The target, an MmcQ/YjbR family DNA-binding protein from Bacteroidales: MDIEALRDYCLSKGLATECFPFDETTLVFKVGSKMFAWVDLENPEWVILKSDPDEAIDLRDRYADILPAYHMNKKHWIQVRLEGGVPARVLKELVDCSYRLVIAKMTRKERMSLFPDGKYF

The starting nanobody, numbered sequentially rather than by an antibody scheme: QVQLVESGGGLVQAGGSLRLSCTASGRSISGYNMAWFRQAPGKERDRVSAIIKEDNIPWYHDSVKGRFTISRDNAKNTVYLQMNSLKPEDTAVYYCAATTSENLRYESNYDYWGQGTQVTVSS

Co-folded model of the target and the binder:
């Protein structure tokens, strides 16, 4: 799965947007105020995703192309190599998990503002 | 209004470490994106590191990656900059700044600034 396919998939998530909050090269995907995926366009072979701490340990053991995120909270963030040994289906599942994890950490007020019918993917 | 006060600056030998603190009063820092800037003599003020309020996502300028670590302690209303492996090039006045803007790139987006703390790294 290449970076363009990853971008398209991230933006397909409900209410997902993209922005450059830090510099001109750090592409971030957000839902509301929460970042669920990002890519350094100067090192575009990796996507950074949120993960459950226990699942992150298992993923890193299973896939050589999944590492603790560089300069991030290593318990909650992973980096996944694009166009590597991680199948596209698995990468999409990891994006979905990251998306749901950040929504779950929103306040009830923010979540109801973004998803007034209580539905999100 | 947010008031920001830096501390922890000083003189240190090259290869040494310092931890800067930025303590806020007036409002909780949990509502703000925070950054550390530095200004060396005769140079423009540059952003060194930033931390996002929602998930504590850090950002580092390439010149400090691997050496500096930004962190936040909302209970103490304080942001830290742990500076390791210091070099003479790190000599500057270090400023803490706060913004509610989602764009952290530009110094003009930061509404509140500390007075600065001097860091001097000797050879």
């Amino acid at each position: 799965m290449d970076i363009e396919a990853l971008r398209d998939y991230c933006l397909s998530k409900g209410l997902a947007t993209e922005c450059f909050p830090f510099d001109e090269t750090t592409l971030v995907f957000k839902v509301g105020s929460k970042m669920f995926a990002w890519v350094d366009l100067e090192n575009p072979e990796w996507v950074i995703l949120k993960s459950d701490p226990d699942e992150a340990i298992d993923l890193r053991d299973r896939y050589a192309d999944i590492l603790p995120a560089y300069h991030m909270n290593k318990k909650h963030w992973i980096q996944v190599r694009l166009e590597g040994g991680v199948p596209a289906r698995v990468l999409k599942e990891l994006v979905d998990c990251s998306y749901r994890l950040v929504i779950a950490k929103m306040t009830r007020k923010e979540r109801m503002s973004l998803f007034p019918d209580g539905k999100y993917f | 209004q947010v008031q920001l006060v830096e501390s922890g600056g000083g003189l240190v030998q090259a290869g040494g470490s310092l931890r800067l603190s930025c303590t806020a009063s007036g409002r909780s820092i949990s509502g703000y994106n925070m950054a550390w800037f530095r200004q060396a003599p005769g140079k423009e003020r540059d952003r060194v590191s930033a931390i996002i309020k929602e998930d504590n996502i850090p950002w580092y300028h390439d010149s400090v990656k691997g050496r500096f670590t930004i962190s936040r302690d909302n209970a103490k209303n304080t942001v830290y900059l742990q500076m390791n492996s210091l070099k003479p090039e790190d000599t500057a006045v270090y400023y803490c700044a706060a913004t509610t803007s989602e764009n952290l790139r530009y110094e003009s987006n930061y509404d509140y600034w500390g007075q600065g703390t001097q860091v001097t790294v000797s050879s």

The site combines the target's loop from Phe20 to Glu24, strands carrying Lys30, Lys34, Met35, Trp38 and Trp77, and a loop bearing His71 and Met72. The nanobody meets it mainly with CDR2 and CDR3. All structures and outcomes here come from computation, not experiment. Each round edits the incumbent, the best design so far; edited residues are the nanobody's, and their contact partners are the target's.

Round one puts serine in place of Asp55, a CDR2 residue forming salt bridges with Lys34 and Lys50. The variant is predicted to bind more tightly and becomes the incumbent. Ser55 rests against Trp77, while the nanobody's Glu54 takes up a salt bridge with Lys34. With that neighbor stepping in, the original bridges seem dispensable.

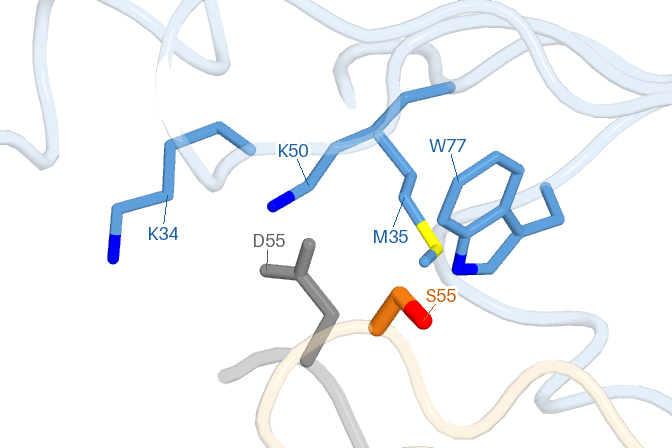
Serine in place of Asp55 near Lys34, Lys50 and Trp77, with the old side chain gray, the new one orange and target residues blue. Only one of the repeated predictions is pictured each time, with dashes for its possible hydrogen bonds; the text counts only contacts that most of the models share.

Round two tries tryptophan in place of Ile57, which sits in CDR2 against Phe22, Met35, Trp38 and Met72. This is a far weaker predicted hit than the incumbent. No reliable binding pose emerges, probably because the hydrophobic pocket cannot fit so large a ring.

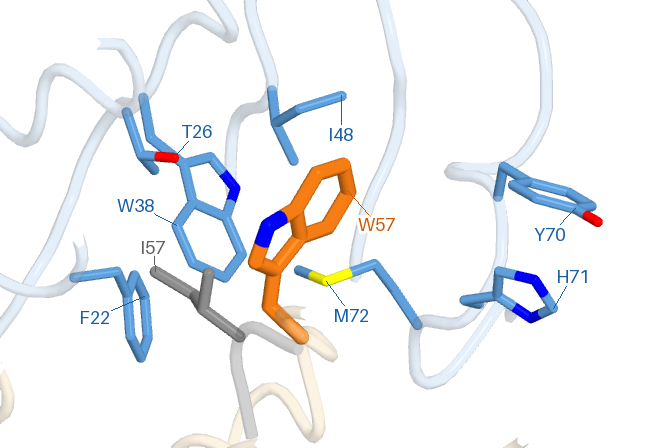
Tryptophan in place of Ile57, with the target's Phe22, Trp38 and Met72.

Round three pairs leucine in place of Ile52, which touches Pro21, Phe22 and Met35, with arginine in place of Pro58, which touches His71 and Met72. Predicted affinity goes down. Leu52 loses Met35, Arg58 only grazes Phe22 and His71, and the framework's Tyr60 leaves His71. Looser packing around CDR2 is a plausible cause, with either edit possibly responsible.

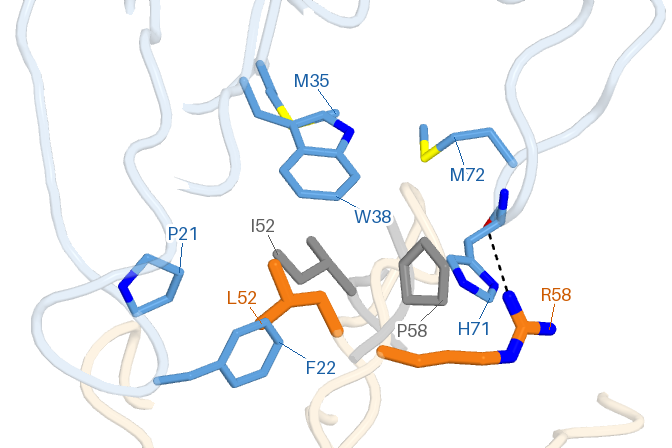
Leucine in place of Ile52 and arginine in place of Pro58, with the target's Phe22, Met35 and His71.

Round four moves to CDR3, with aspartate in place of Leu104. The leucine leans on Phe22, and its backbone hydrogen-bonds to that of Pro21. The prediction, in short, is much worse. The model finds no convincing pose, perhaps because a charge is costly to bury against an aromatic ring.

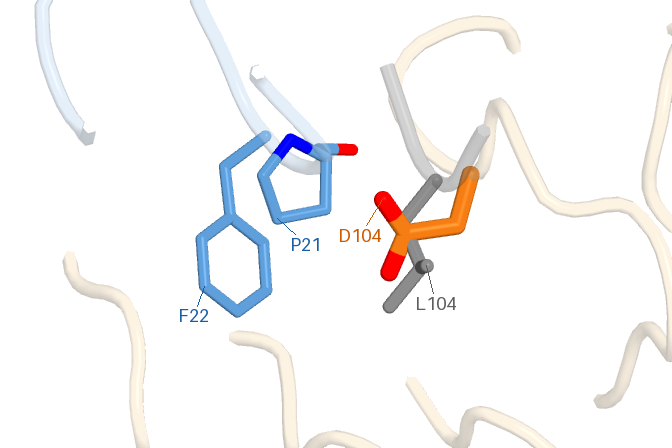
Aspartate in place of Leu104, overlaid on the incumbent's pose beside Pro21 and Phe22.

Round five tests tyrosine in place of the same Leu104, beside Pro21 and Phe22. The edit strongly disfavors predicted binding. Again the pose is uncertain. A backbone hydrogen bond needs no particular side chain, so the two results suggest that leucine's size and greasiness both matter.

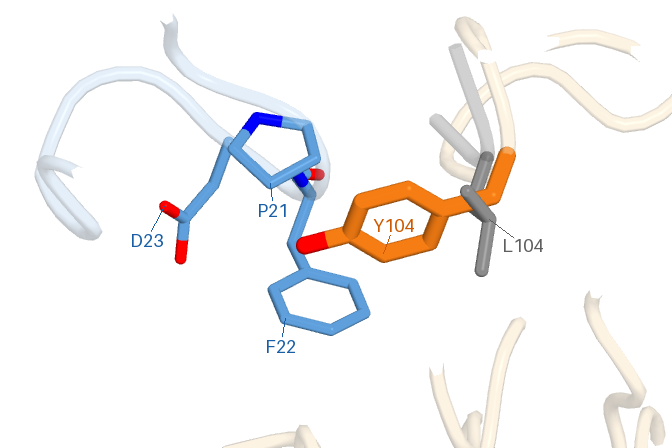
Tyrosine in place of Leu104, overlaid on the incumbent's pose beside Pro21, Phe22 and Asp23.

Round six puts serine in place of Glu102, the CDR3 salt-bridge partner of Lys30. The variant is expected to bind far more loosely. It has no dependable pose; serine is probably too short to keep contact with Lys30.

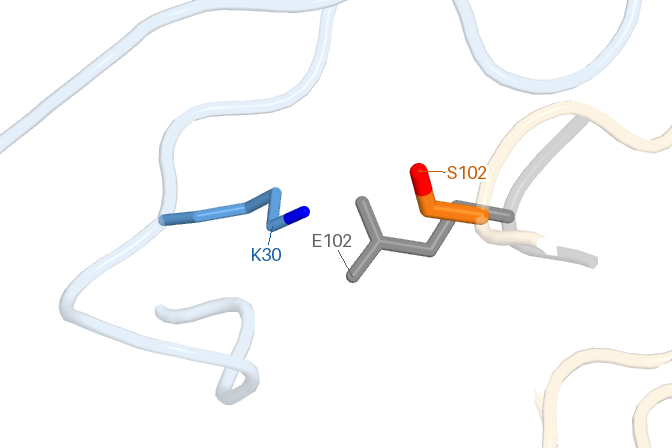
Serine in place of Glu102, with the target's Lys30.

Round seven combines phenylalanine in place of Tyr32, a CDR1 residue without steady target contact, and aspartate in place of Glu54, which pairs with Lys34. The predicted hit is comparable, and the incumbent stays. Phe32 remains uninvolved and Asp54 keeps the salt bridge, so either acid seems able to reach the flexible lysine.

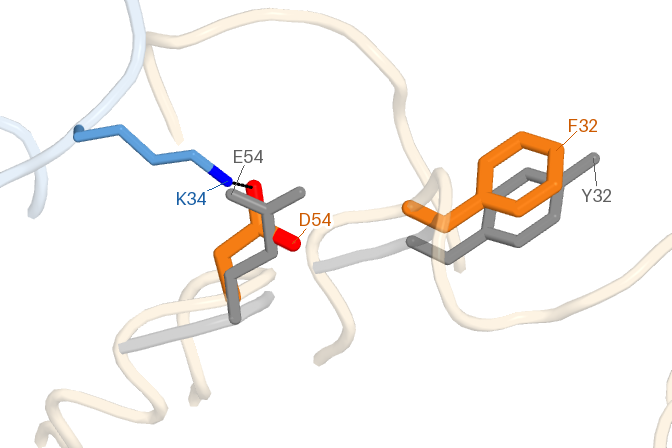
Aspartate in place of Glu54 and phenylalanine in place of Tyr32, with the target's Lys34.

Round eight brings threonine in place of Ile52 and alanine in place of Pro58, whose partners include Phe22 and His71, respectively. Computed affinity falls sharply. No trustworthy pose remains. Threonine offers less hydrophobic surface and alanine frees the backbone, and either change could unsettle CDR2.

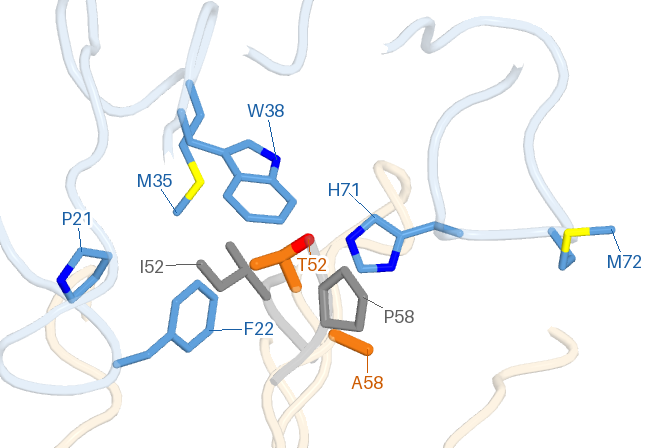
Threonine in place of Ile52 and alanine in place of Pro58, with the target's Phe22, Met35 and His71.

Round nine tries leucine in place of Ile57, in the pocket of Phe22, Met35, Trp38 and Met72, plus glutamine in place of Asn103, which brushes Pro21 from CDR3. The predicted verdict is much better, and both edits join the incumbent. Leu57 keeps the same partners, while the longer Gln103 hydrogen-bonds to the backbone of Phe20. A better pocket fit, the new bond or both could explain the gain.

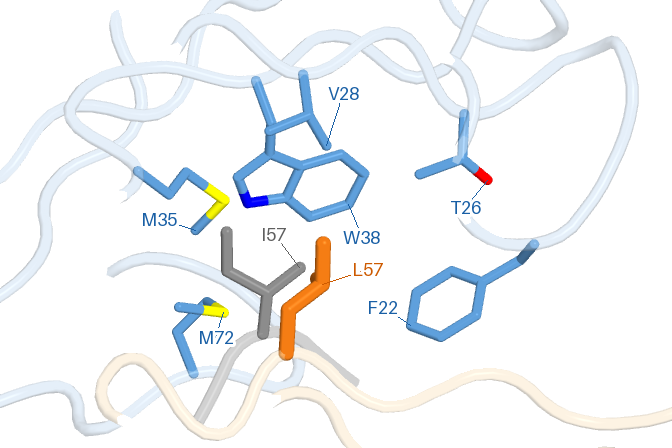
Leucine in place of Ile57, with the target's Phe22, Met35, Trp38 and Met72.

Round ten has aspartate in place of Asn56, a CDR2 residue that skims His71, and tryptophan in place of Glu102, the partner of Lys30. Together they heavily disfavor predicted binding. The pose becomes unreliable, and this round alone cannot separate the added charge at 56 from the change at 102.

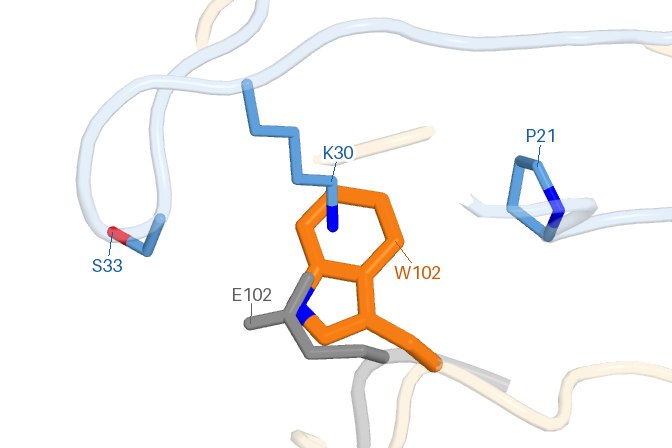
Tryptophan in place of Glu102, overlaid on the incumbent's pose near Pro21, Lys30 and Ser33.

Round eleven puts glycine in place of Ser55, now against Met35 and Trp77, and lysine in place of the pocket residue Leu57. This variant is modelled as binding far more loosely. It settles into no clear pose. Burying a lysine among hydrophobic side chains is the likelier problem, though glycine may also loosen the loop.

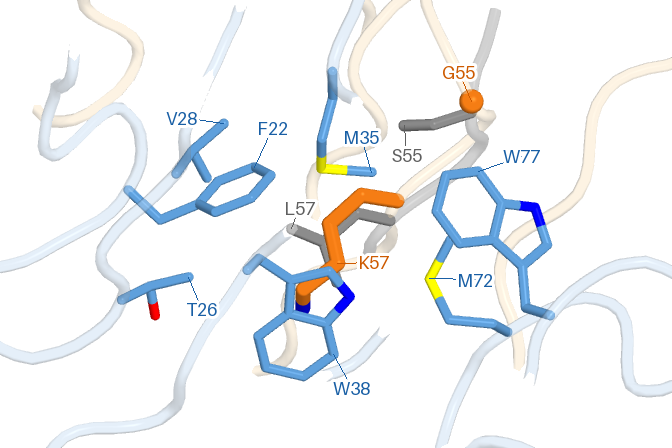
Glycine in place of Ser55 and lysine in place of Leu57, with the target's Phe22, Met35, Trp38 and Trp77.

Round twelve tests histidine in place of Arg105, which lies along Phe22 and Asp23 from CDR3 and forms a salt bridge with Glu24. It is a much weaker predicted hit. His105 still touches Phe22 and hydrogen-bonds to its backbone, but loses Asp23 and Glu24. Being shorter and mostly neutral, histidine probably suits this acidic stretch less well.

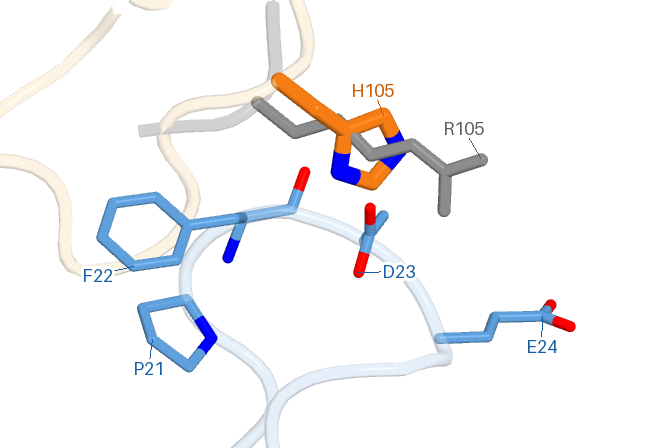
Histidine in place of Arg105, with the target's Phe22, Asp23 and Glu24.

Round thirteen sets leucine in place of Ala50, in CDR2, and methionine in place of Leu104. Both original residues contact Phe22. Predicted affinity drops steeply. There is no credible pose to inspect, but extra bulk at 50 or a different shape at 104 could crowd that ring.

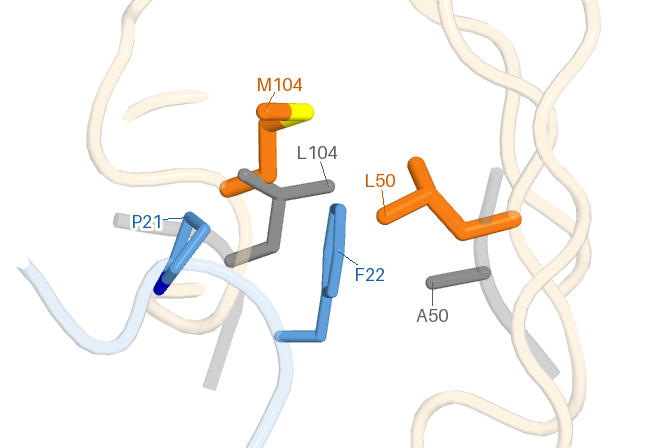
Leucine in place of Ala50 and methionine in place of Leu104, with the target's Pro21 and Phe22.

Round fourteen uses phenylalanine in place of Ser55, beside Met35 and Trp77, and lysine in place of Arg105, beside Phe22, Asp23 and Glu24. The computed result is much worse. Phe55 keeps Met35 but loses Trp77, Lys105 makes only glancing contact with Pro21 and Phe22, and the framework's Asp62 comes close to the target's like-charged Glu42. Positive charge alone apparently does not preserve arginine's contacts, though the bulky Phe55 may share the blame.

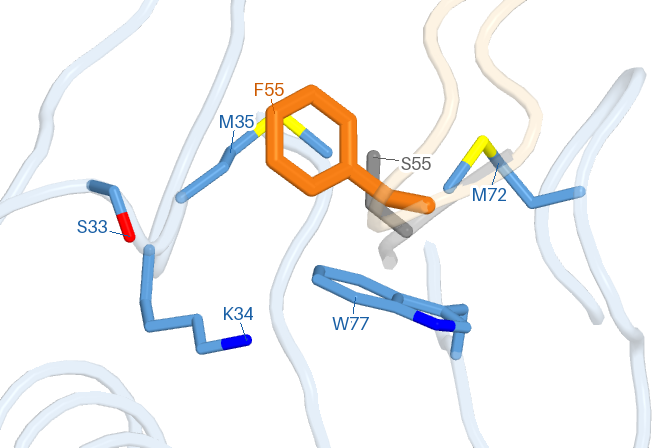
Phenylalanine in place of Ser55, with the target's Lys34, Met35 and Trp77.

Round fifteen tries phenylalanine in place of Pro58, which now contacts just His71. The edit disfavors predicted binding. Phe58 still meets His71, while the nanobody's Ser55 slips off Met35. Proline may help by holding the loop's shape, though the contacts leave this unsettled.

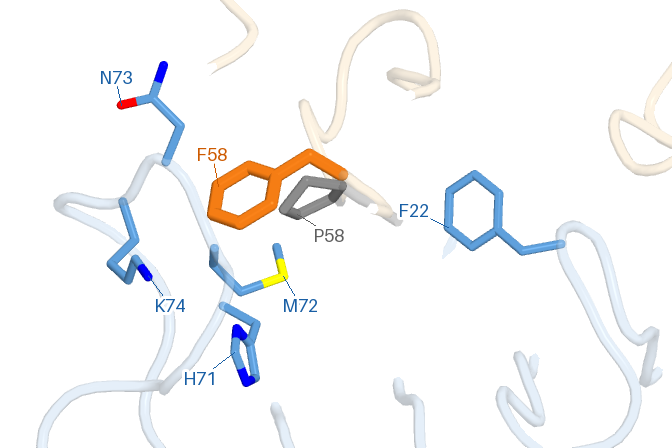
Phenylalanine in place of Pro58, with the target's His71 and Met72.

Round sixteen puts aspartate in place of Ser55, against Met35 and Trp77, and tryptophan in place of Glu102, opposite Lys30. The variant is predicted to bind more tightly, and both edits are kept. Asp55 holds serine's contacts without regaining its original salt bridges. Trp102 lies against Cys19 and Lys30, the nanobody's Leu104 adds packing on Pro21, and its Gln103 loses the bond to Phe20. Packing may substitute for the Lys30 salt bridge, although neither edit is isolated. Since tryptophan is tolerated here, Asp56 becomes the main suspect in round ten.

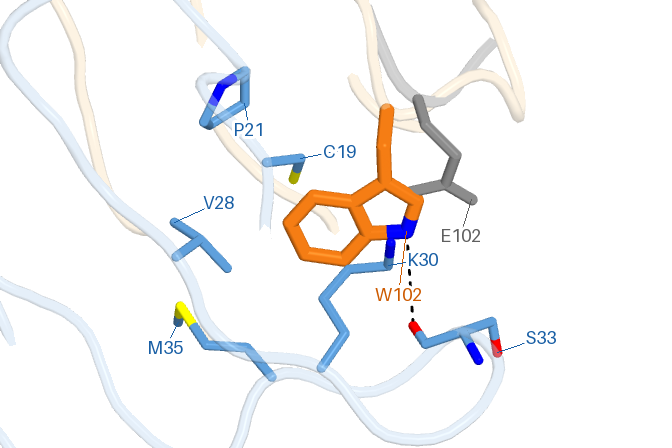
Tryptophan in place of Glu102, with the target's Cys19, Pro21 and Lys30.

That design is the best overall, with a confidently modelled interface and far better predicted binding than the start. It carries Leu57, Trp102 and Gln103, with position 55 back to aspartate.

The final sequence: QVQLVESGGGLVQAGGSLRLSCTASGRSISGYNMAWFRQAPGKERDRVSAIIKEDNLPWYHDSVKGRFTISRDNAKNTVYLQMNSLKPEDTAVYYCAATTSWQLRYESNYDYWGQGTQVTVSS

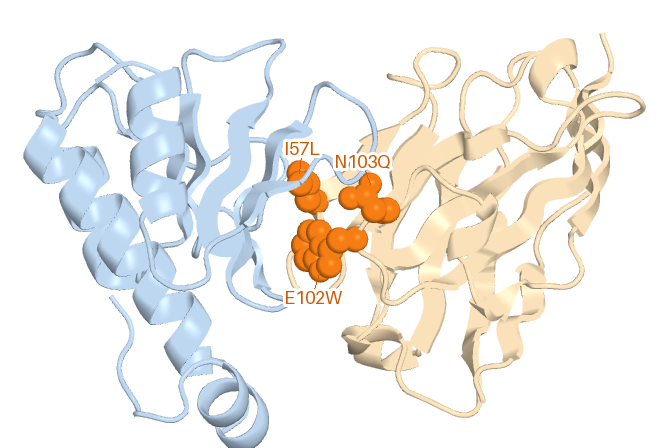
The final complex, with the target pale blue, the nanobody pale orange and side chains that differ from the start as orange spheres.

Above all, the predictions favor a close hydrophobic fit around the target's Phe22, supplied by the nanobody's Ala50, Ile52, Leu57, Trp59, Leu104 and Arg105. Hydrogen bonds anchor that same target loop: from the nanobody's Arg47 to the Phe22 backbone, from Trp59 to Asp23, and between the backbones of Leu104 and Pro21. Position 57 does best with a medium aliphatic side chain reaching Met35, Trp38 and Met72. Around this core, the predictions favor an acid at 54 for Lys34, a small polar residue at 55, proline at 58 against His71, and a side chain at 102 long enough to engage Lys30, by charge or by packing.

They disfavor tryptophan at 57, aspartate or tyrosine at 104, serine at 102, phenylalanine at 58 and histidine at 105. Lysine at 57 or 105, aspartate at 56 and changes at 50 or 52 also look risky, though these appear only in paired edits.